A nanobody against a putative prophage ribonuclease from Sodalis

The surface that this nanobody covers on its target, a putative prophage ribonuclease from Sodalis, is built from helices and loops bearing nonpolar, amide and basic side chains. All structures and binding effects described here come from computational prediction, not laboratory measurement.

Target sequence: MMNHLMIDIETLGVRASAPLAAIGAVFFEPSTGQLGKAFYARVDPRSDEAAGARAEVDTALWWLRQDTEARAELIIEPRSSARDALNAFLNYINASQIPAGRKHLNIWCKGGNFDVGILDAAFERHGLPIPWHYWRVRDMRTLQCLAQATGYCSPARQILKHHTGEDAYYQAQVVAEIWQRHSDAFIEHC

Starting nanobody: QVQLQESGGGLVQAGGSLRLSCAASGRTDGITAIAWFRQTPGKEREFVAAIYLKNGYTLYADSVKGRLTISRGNAKNTVSLQMNVLKPDDTAVYYCAADTDDPEDDEDYWGQGTQVTVSS

A model of the two together, with the target as the first chain:
């Protein structure tokens, strides 16, 4: 049973009120690097603003400076409403987990106060339950910091088209590589 | 500790209905969600439906949408699964499970299961 979920999102802001533009996720097993079921949804951020999200000018300007393919992902149709995308994401998570496994579900993200903070707020403004426990959230940047201090080098990032599904795969690969780098150091009885 | 007990299983003809009940006892004040799963021999448990108790939000597996309804039961600390238009493929042992809001409670809470058999 895979109980590690890598999440990556695209947004029109960095604060919790930021509108969602995409949700990407993939289950993975860090001890083997095996990938499980993936999820990807393009979100209409106007639907999220209708529910109370607020776009941020600095983030809009940042997107204007990105490559053409990255910018295109914000406007490719069709897009789901934020509520429909979040409901589909709930179904994806629950279909892949035993419900007692929510206590054992590990949520990975690159910057937990960004991805999870924005998702927590999005679930709440749409009246949907949050599908994870807050104490199970893992920040991959913290893990990377430790690994880099001991000489780990992340794989070269391909020329990626800011696609949250592909970003989630890469991030899961990085976590799995760091995890396996340390597997021989596991304490047998703790 | 939380204990869960399922009831309401049995034999029913295809197209028929059953109503399953999940009763929680023990330290129930921390339960945040109750879900139903089912299992056929030789297969992994399959998610069926869940209810989040704080706001009443419900989720359903695609295979059961429109036929099954999860709701709070009439008795305190109970959850019901109304099963309509049953098919032979719905034959399984049905388990309820509970999730709790205590970060220090690692226990998995499952009932013992109730058999549902749908004859053709």
């Amino acid at each position: 049973m895979m109980n590690h979920l890598m999440i990556d999102i695209e947004t029109l802001g960095v604060r919790a009120s930021a509108p969602l533009a995409a949700i990407g996720a993939v289950f993975f097993e860090p001890s083997t690097g095996q990938l499980g079921k993936a999820f990807y949804a393009r979100v209409d951020p106007r639907s999220d603003e209708a529910a109370g999200a607020r776009a941020e000018v600095d983030t809009a300007l940042w997107w204007l400076r990105q490559d053409t393919e990255a910018r295109a992902e914000l406007i490719i149709e069709p897009r789901s409403s934020a509520r429909d995308a979040l409901n589909a994401f709930l179904n994806y998570i629950n279909a892949s987990q035993i419900p007692a496994g929510r206590k054992h579900l590990n949520i990975w993200c690159k910057g937990g106060n960004f991805d999870v903070g924005i998702l927590d707020a999005a679930f709440e403004r749409h009246g949907l339950p949050i599908p994870w426990h807050y104490w199970r959230v893992r920040d991959m940047r913290t893990l990377q910091c430790l690994a880099q201090a001991t000489g780990y080098c992340s794989p070269a990032r391909q020329i990626l088209k800011h696609h949250t599904g592909e970003d989630a795969y890469y991030q899961a690969q990085v976590v799995a590589e760091i995890w396996q780098r340390h597997s021989d150091a596991f304490i047998e009885h703790c | 500790q939380v204990q869960l007990q399922e009831s309401g299983g049995g034999l029913v003809q295809a197209g028929g209905s059953l109503r399953l009940s999940c009763a929680a006892s023990g330290r129930t004040d921390g339960i945040t969600a109750i879900a139903w799963f089912r299992q056929t021999p030789g297969k992994e448990r399959e998610f069926v439906a869940a209810i989040y108790l704080k706001n009443g939000y419900t989720l359903y597996a695609d295979s059961v949408k429109g036929r099954l309804t999860i709701s709070r039961g009439n008795a305190k600390n109970t959850v019901s699964l109304q099963m309509n238009v049953l098919k032979p493929d719905d034959t399984a042992v049905y388990y309820c499970a509970a999730d709790t809001d205590d970060p220090e409670d690692d226990e998995d809470y499952w009932g013992q299961g109730t058999q549902v058999t749908v004859s053709s």

Numbering is sequential along each chain, without an antibody scheme. Each trial changes the incumbent, the best binder so far, and is compared with it.

Trial 1. The changes are T32I in CDR1 and Y57K in CDR2. T32 grazes target R102, while Y57 hydrogen-bonds to target N87 and lies against L90, L128 and P129. For this pair, predicted binding is much lower, and the incumbent stays. No reliable pose emerges. Lysine probably covers that nonpolar patch poorly compared with a ring, although T32I may contribute.

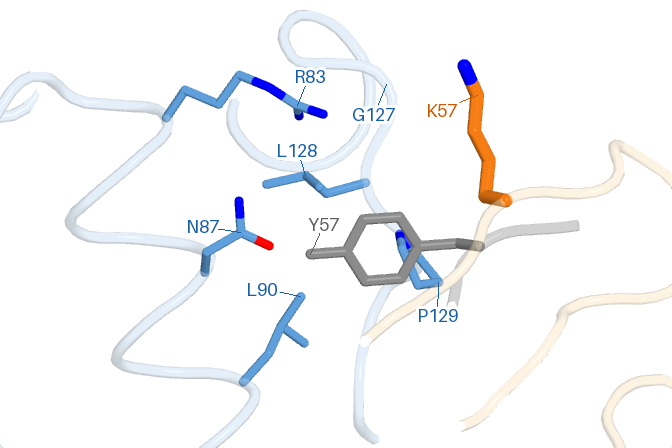
Y57K near target N87, L90, L128 and P129, with the old side chain gray, the new one orange and target residues blue. Only one of the repeated predictions is pictured each time, with dashes for its possible hydrogen bonds; only those that persist from model to model count as bonds in the text.

Trial 2. L59F alters a CDR2 residue resting on target L90, and D101E a CDR3 residue that brushes target W135. The variant is predicted to bind more tightly and becomes the incumbent. F59 spans target L90, N94 and P129, and E101 settles against W135, though binder F47 leaves N94. Both larger side chains plausibly bury more surface, so neither takes sole credit.

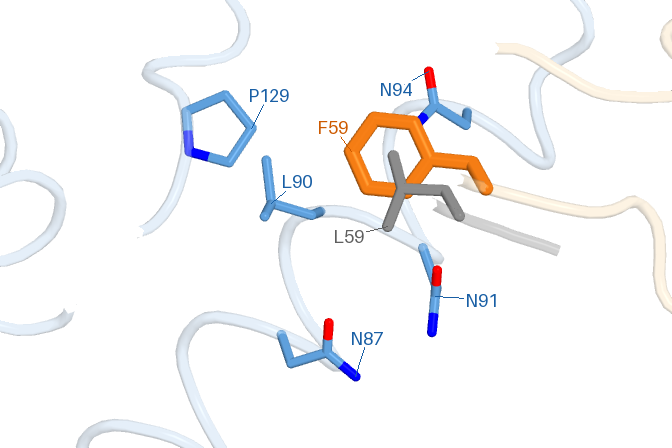
L59F beside target L90, N94 and P129.

Trial 3. T32R, F59Q and P103R replace a hydrogen bond to target R102, the ring over L90, N94 and P129, and a proline against W135. Introducing them decreases predicted affinity, and they are dropped. R32 hydrogen-bonds to the target's I130 backbone, Q59 to N91 and N94, and R103 to Y134. However, position 59 loses target P129 and binder E101 loses W135. The new polar bonds apparently do not repay the lost packing.

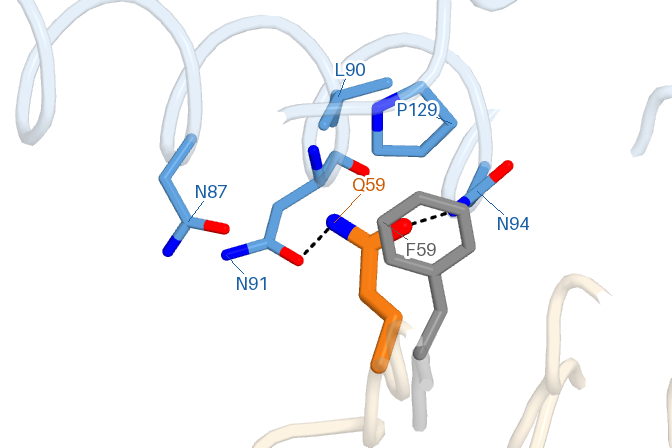
F59Q among target L90, N91, N94 and P129.

Trial 4. Y52V in CDR2 comes with D108E and Y109R in CDR3. Y52 lies on target R102 and P129, D108 hydrogen-bonds to H104, and Y109 skims K103. The predicted outcome is a large loss of affinity, and the incumbent stands. The complex cannot be modelled with confidence. Valine may be too short to replace the ring, and arginine may be unwelcome near target K103.

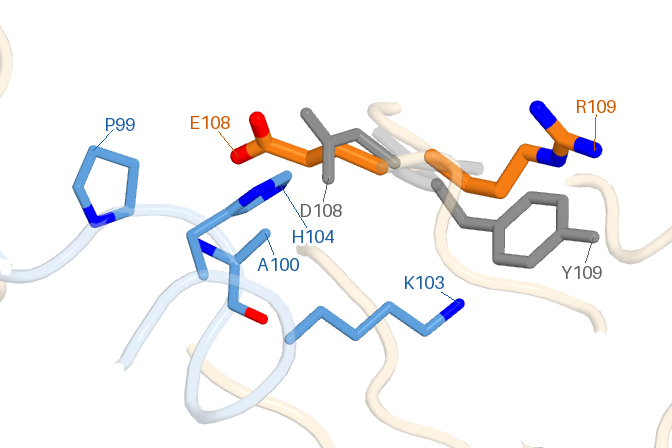
D108E and Y109R near target K103 and H104, with the variant laid onto the incumbent's pose.

Trial 5. The changes are F59L, D102S and D105G. F59 covers target L90, N94 and P129, D102 just reaches W135, and D105 holds K103 through a salt bridge and a backbone hydrogen bond. For this set, computed binding is far lower, and nothing is kept. No dependable pose is found. Leucine surrenders the ring's breadth and glycine may loosen CDR3, but their effects cannot be separated.

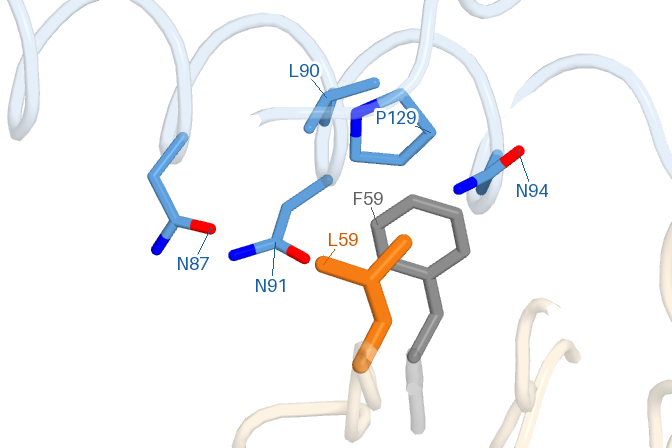
F59L facing target L90, N94 and P129.

Trial 6. Y57R replaces the tyrosine bonded to target N87 and seated on L90, L128 and P129, while T100S shortens a residue that hydrogen-bonds to target K103. The variant is expected to bind much less tightly than the incumbent and is discarded. Its placement is uncertain. Serine keeps a hydroxyl, so suspicion falls mainly on putting a charge over the nonpolar patch.

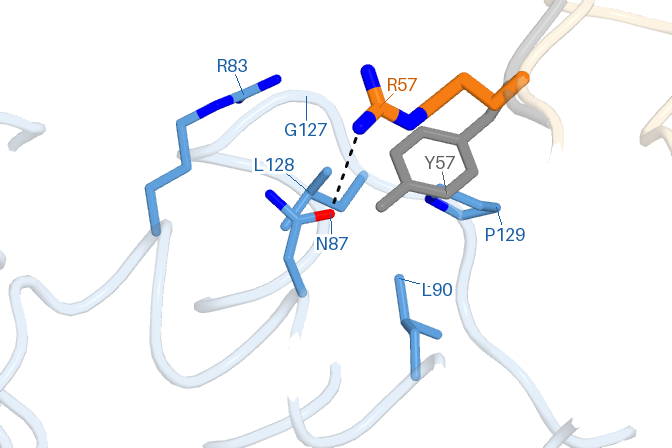
Y57R near target N87, L90, L128 and P129.

Trial 7. Y57N exchanges the same tyrosine for a small amide. D105T removes the acid paired with target K103, and D106N alters a residue at the fringe of K103 and H104. Introducing these changes sharply decreases predicted affinity, leaving the incumbent in place. Again no trustworthy pose results. Replacements of Y57 fare badly whether charged or neutral, which suggests that the ring matters, though none is tested alone.

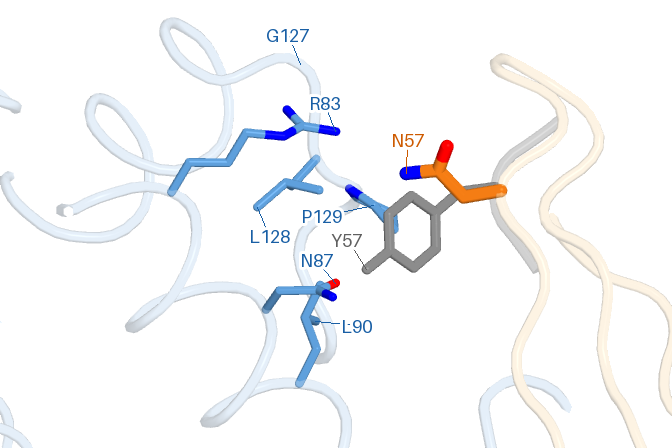
Y57N near target N87, L90, L128 and P129.

Trial 8. N55Q lengthens a CDR2 residue that grazes target G127, L128 and P129, and D108T replaces the aspartate bonded to target H104. The predicted outcome is essentially no change in affinity, so the incumbent is retained. Q55 rests on target L128 and P129, and T108 bonds to the A100 backbone instead. Binder D105 loses its salt bridge to target K103, and F59 leaves L90. Gains and losses may cancel.

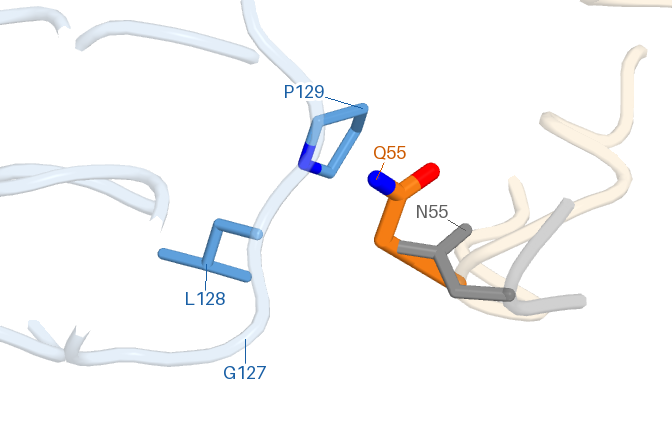
N55Q beside target G127, L128 and P129.

Trial 9. The changes are Y52H, E101T and Y109V. Y52 sits on target R102 and P129, E101 leans on W135, and Y109 only brushes K103. For this trio, predicted binding is much lower, and none is carried forward. There is no credible pose to inspect. Histidine's smaller, more polar ring may cover the proline poorly, and threonine may fall short of the tryptophan.

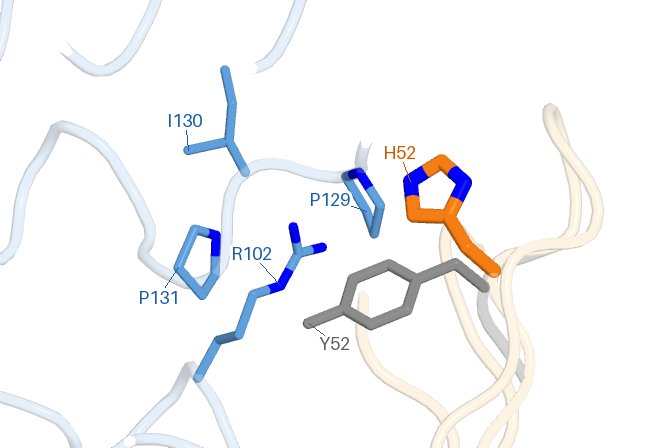
Y52H near target R102, P129, I130 and P131.

Trial 10. Y52W enlarges the ring on target R102 and P129, and N55Q extends the amide at the edge of G127, L128 and P129. The variant is predicted to bind more tightly and becomes the incumbent. W52 keeps target P129, while Q55 lies along all of that loop segment. Binder Y57 trades target N87 and L128 for hydrogen bonds to N91 and N94, and F59 shifts from L90 to A95. Since N55Q brought no net gain alongside D108T, the broad indole is a plausible contributor, but it is not isolated.

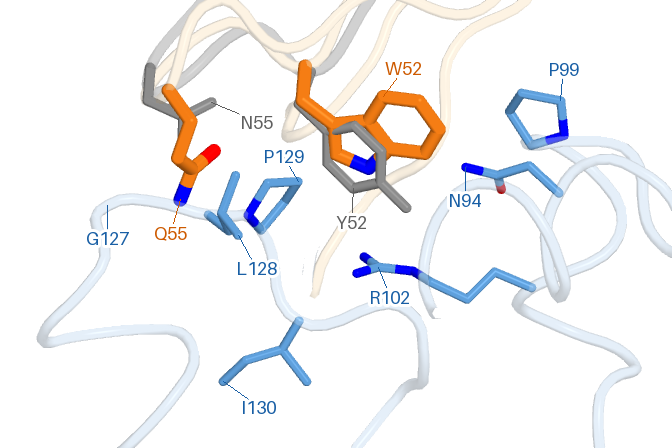
Y52W and N55Q near target R102, G127, L128 and P129.

Trial 11. A33S changes a CDR1 residue with no lasting target contact. D105K and D106N replace aspartates that, respectively, bond through the backbone to target K103 and skim it. Introducing them increases predicted affinity, giving a new incumbent. S33 hydrogen-bonds to target R102, while K105 and N106 stay peripheral. Binder D99 gains a salt bridge to target K103 and W52 reaches I98, although E101 loses a salt bridge to R102. The serine and the rearranged pairing may both help, and an acid at 105 appears dispensable.

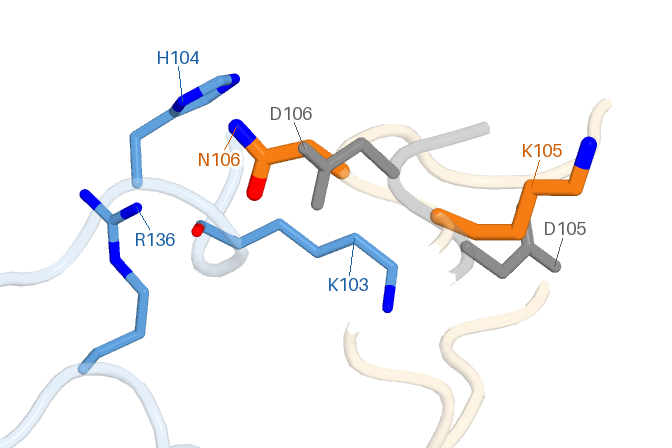
D105K and D106N near target K103, H104 and R136.

Trial 12. F59L replaces the ring now lying on target N91, N94 and A95, and T100I a residue with a backbone hydrogen bond to K103. The predicted outcome is a loss of affinity, and both are dropped. I100 preserves that bond, but L59 retains only target N94, and binder Y57 loses its bond there. Thinner coverage of the helix is the likely cost.

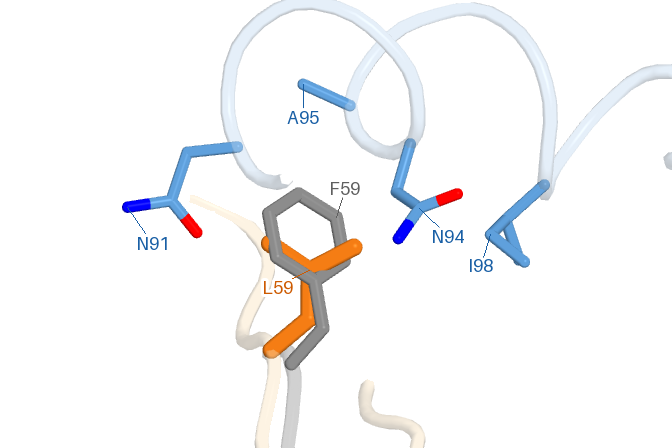
F59L against target N91, N94, A95 and I98.

Trial 13. D99N neutralizes the CDR3 aspartate that forms salt bridges with target R102 and K103 and hydrogen-bonds to H133. N106K alters a residue at the margin of K103 and H104. For this pair, modelled binding is lower, and the incumbent holds. N99 makes only glancing contact, binder T100 loses its bond to target K103, and K106 remains marginal. Because asparagine keeps roughly the same shape, the missing charge is the probable cause.

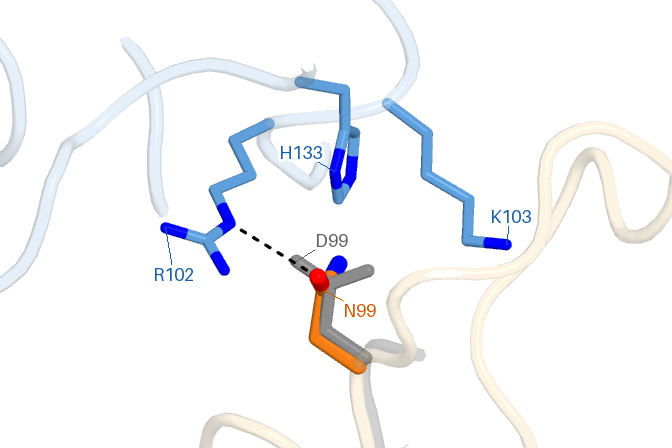
D99N among target R102, K103 and H133.

Trial 14. The changes are F59L, T100V and K105D. F59 covers target N91, N94 and A95, T100 makes a backbone bond to K103, and K105 grazes it. The variant is predicted to bind far less tightly than the incumbent and is set aside. L59 again keeps only target N94, while V100 and D105 both make backbone bonds to K103. Binder D99 loses its salt bridge to that lysine, W52 leaves target I98, and Y57 returns toward N87. The deeper loss than in trial 12 may reflect D105 disturbing the pairing of D99, though valine could contribute.

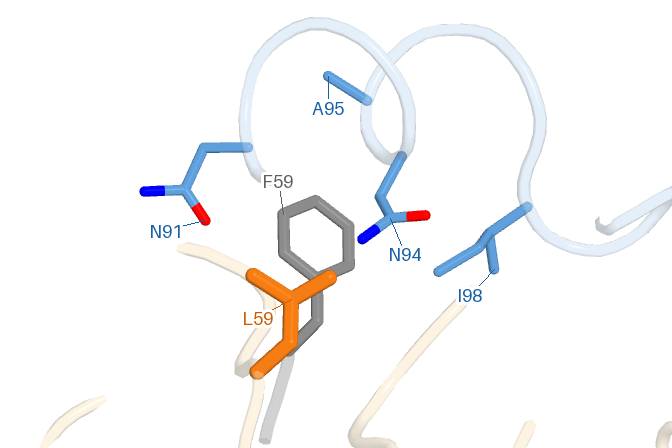
F59L beside target N91, N94, A95 and I98.

Trial 15. W52I replaces the indole on target I98 and P129, and Q55Y the glutamine along G127, L128 and P129. Introducing them greatly decreases predicted affinity, and neither is kept. The binder cannot be placed reliably. Isoleucine, like valine and histidine earlier, probably offers too little surface at 52, and tyrosine may crowd the target loop.

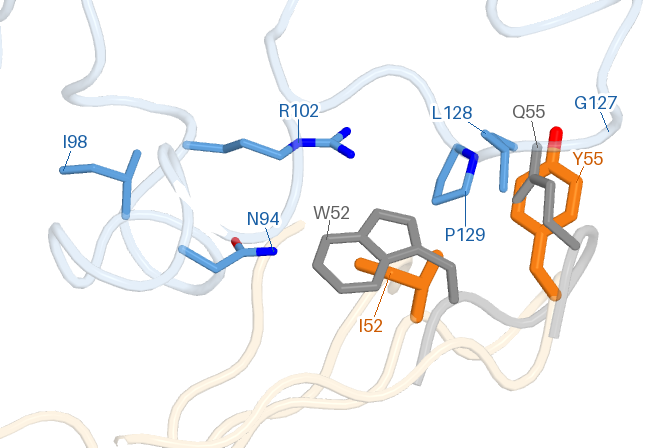
W52I and Q55Y near target I98, G127, L128 and P129.

The best design is that of trial 11, carrying A33S, Y52W, N55Q, L59F, D101E, D105K and D106N. Its interface is modelled with confidence, and it is predicted to bind far better than the start.

Final nanobody: QVQLQESGGGLVQAGGSLRLSCAASGRTDGITSIAWFRQTPGKEREFVAAIWLKQGYTFYADSVKGRLTISRGNAKNTVSLQMNVLKPDDTAVYYCAADTEDPEKNEDYWGQGTQVTVSS

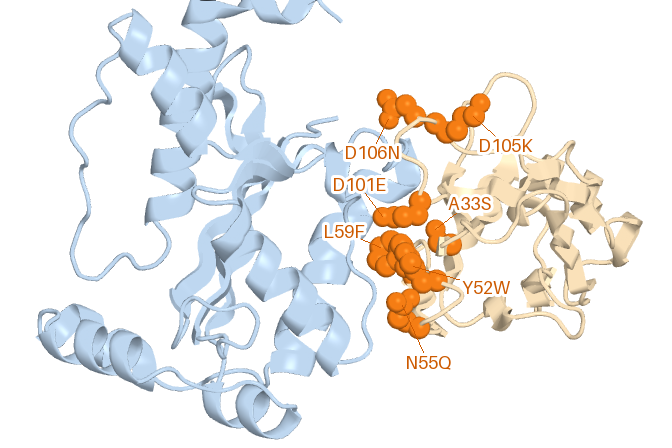
The whole final complex, with the target pale blue, the binder pale orange and side chains that differ from the start as orange spheres.

The predictions favor an aromatic CDR2: tryptophan at 52 over target I98 and P129, tyrosine at 57 on L90 and P129 with hydrogen bonds to N91 and N94, and phenylalanine at 59 along N91, N94 and A95. Binder Q55 lines the target's G127 to P129 loop, while framework F37 and F47 cover P99.

At the target's basic loop, they favor an aspartate at binder 99 to engage R102, K103 and H133, supported by a serine hydroxyl at 33 and the backbone of T100. Binder E101 and P103 rest on target W135, and the nearby binder positions 105 and 106 need not be acidic.

They disfavor replacing the CDR2 rings with smaller or charged side chains, neutralizing D99, and trading packing for extra hydrogen bonds. Because every trial combines changes, these preferences remain inferences.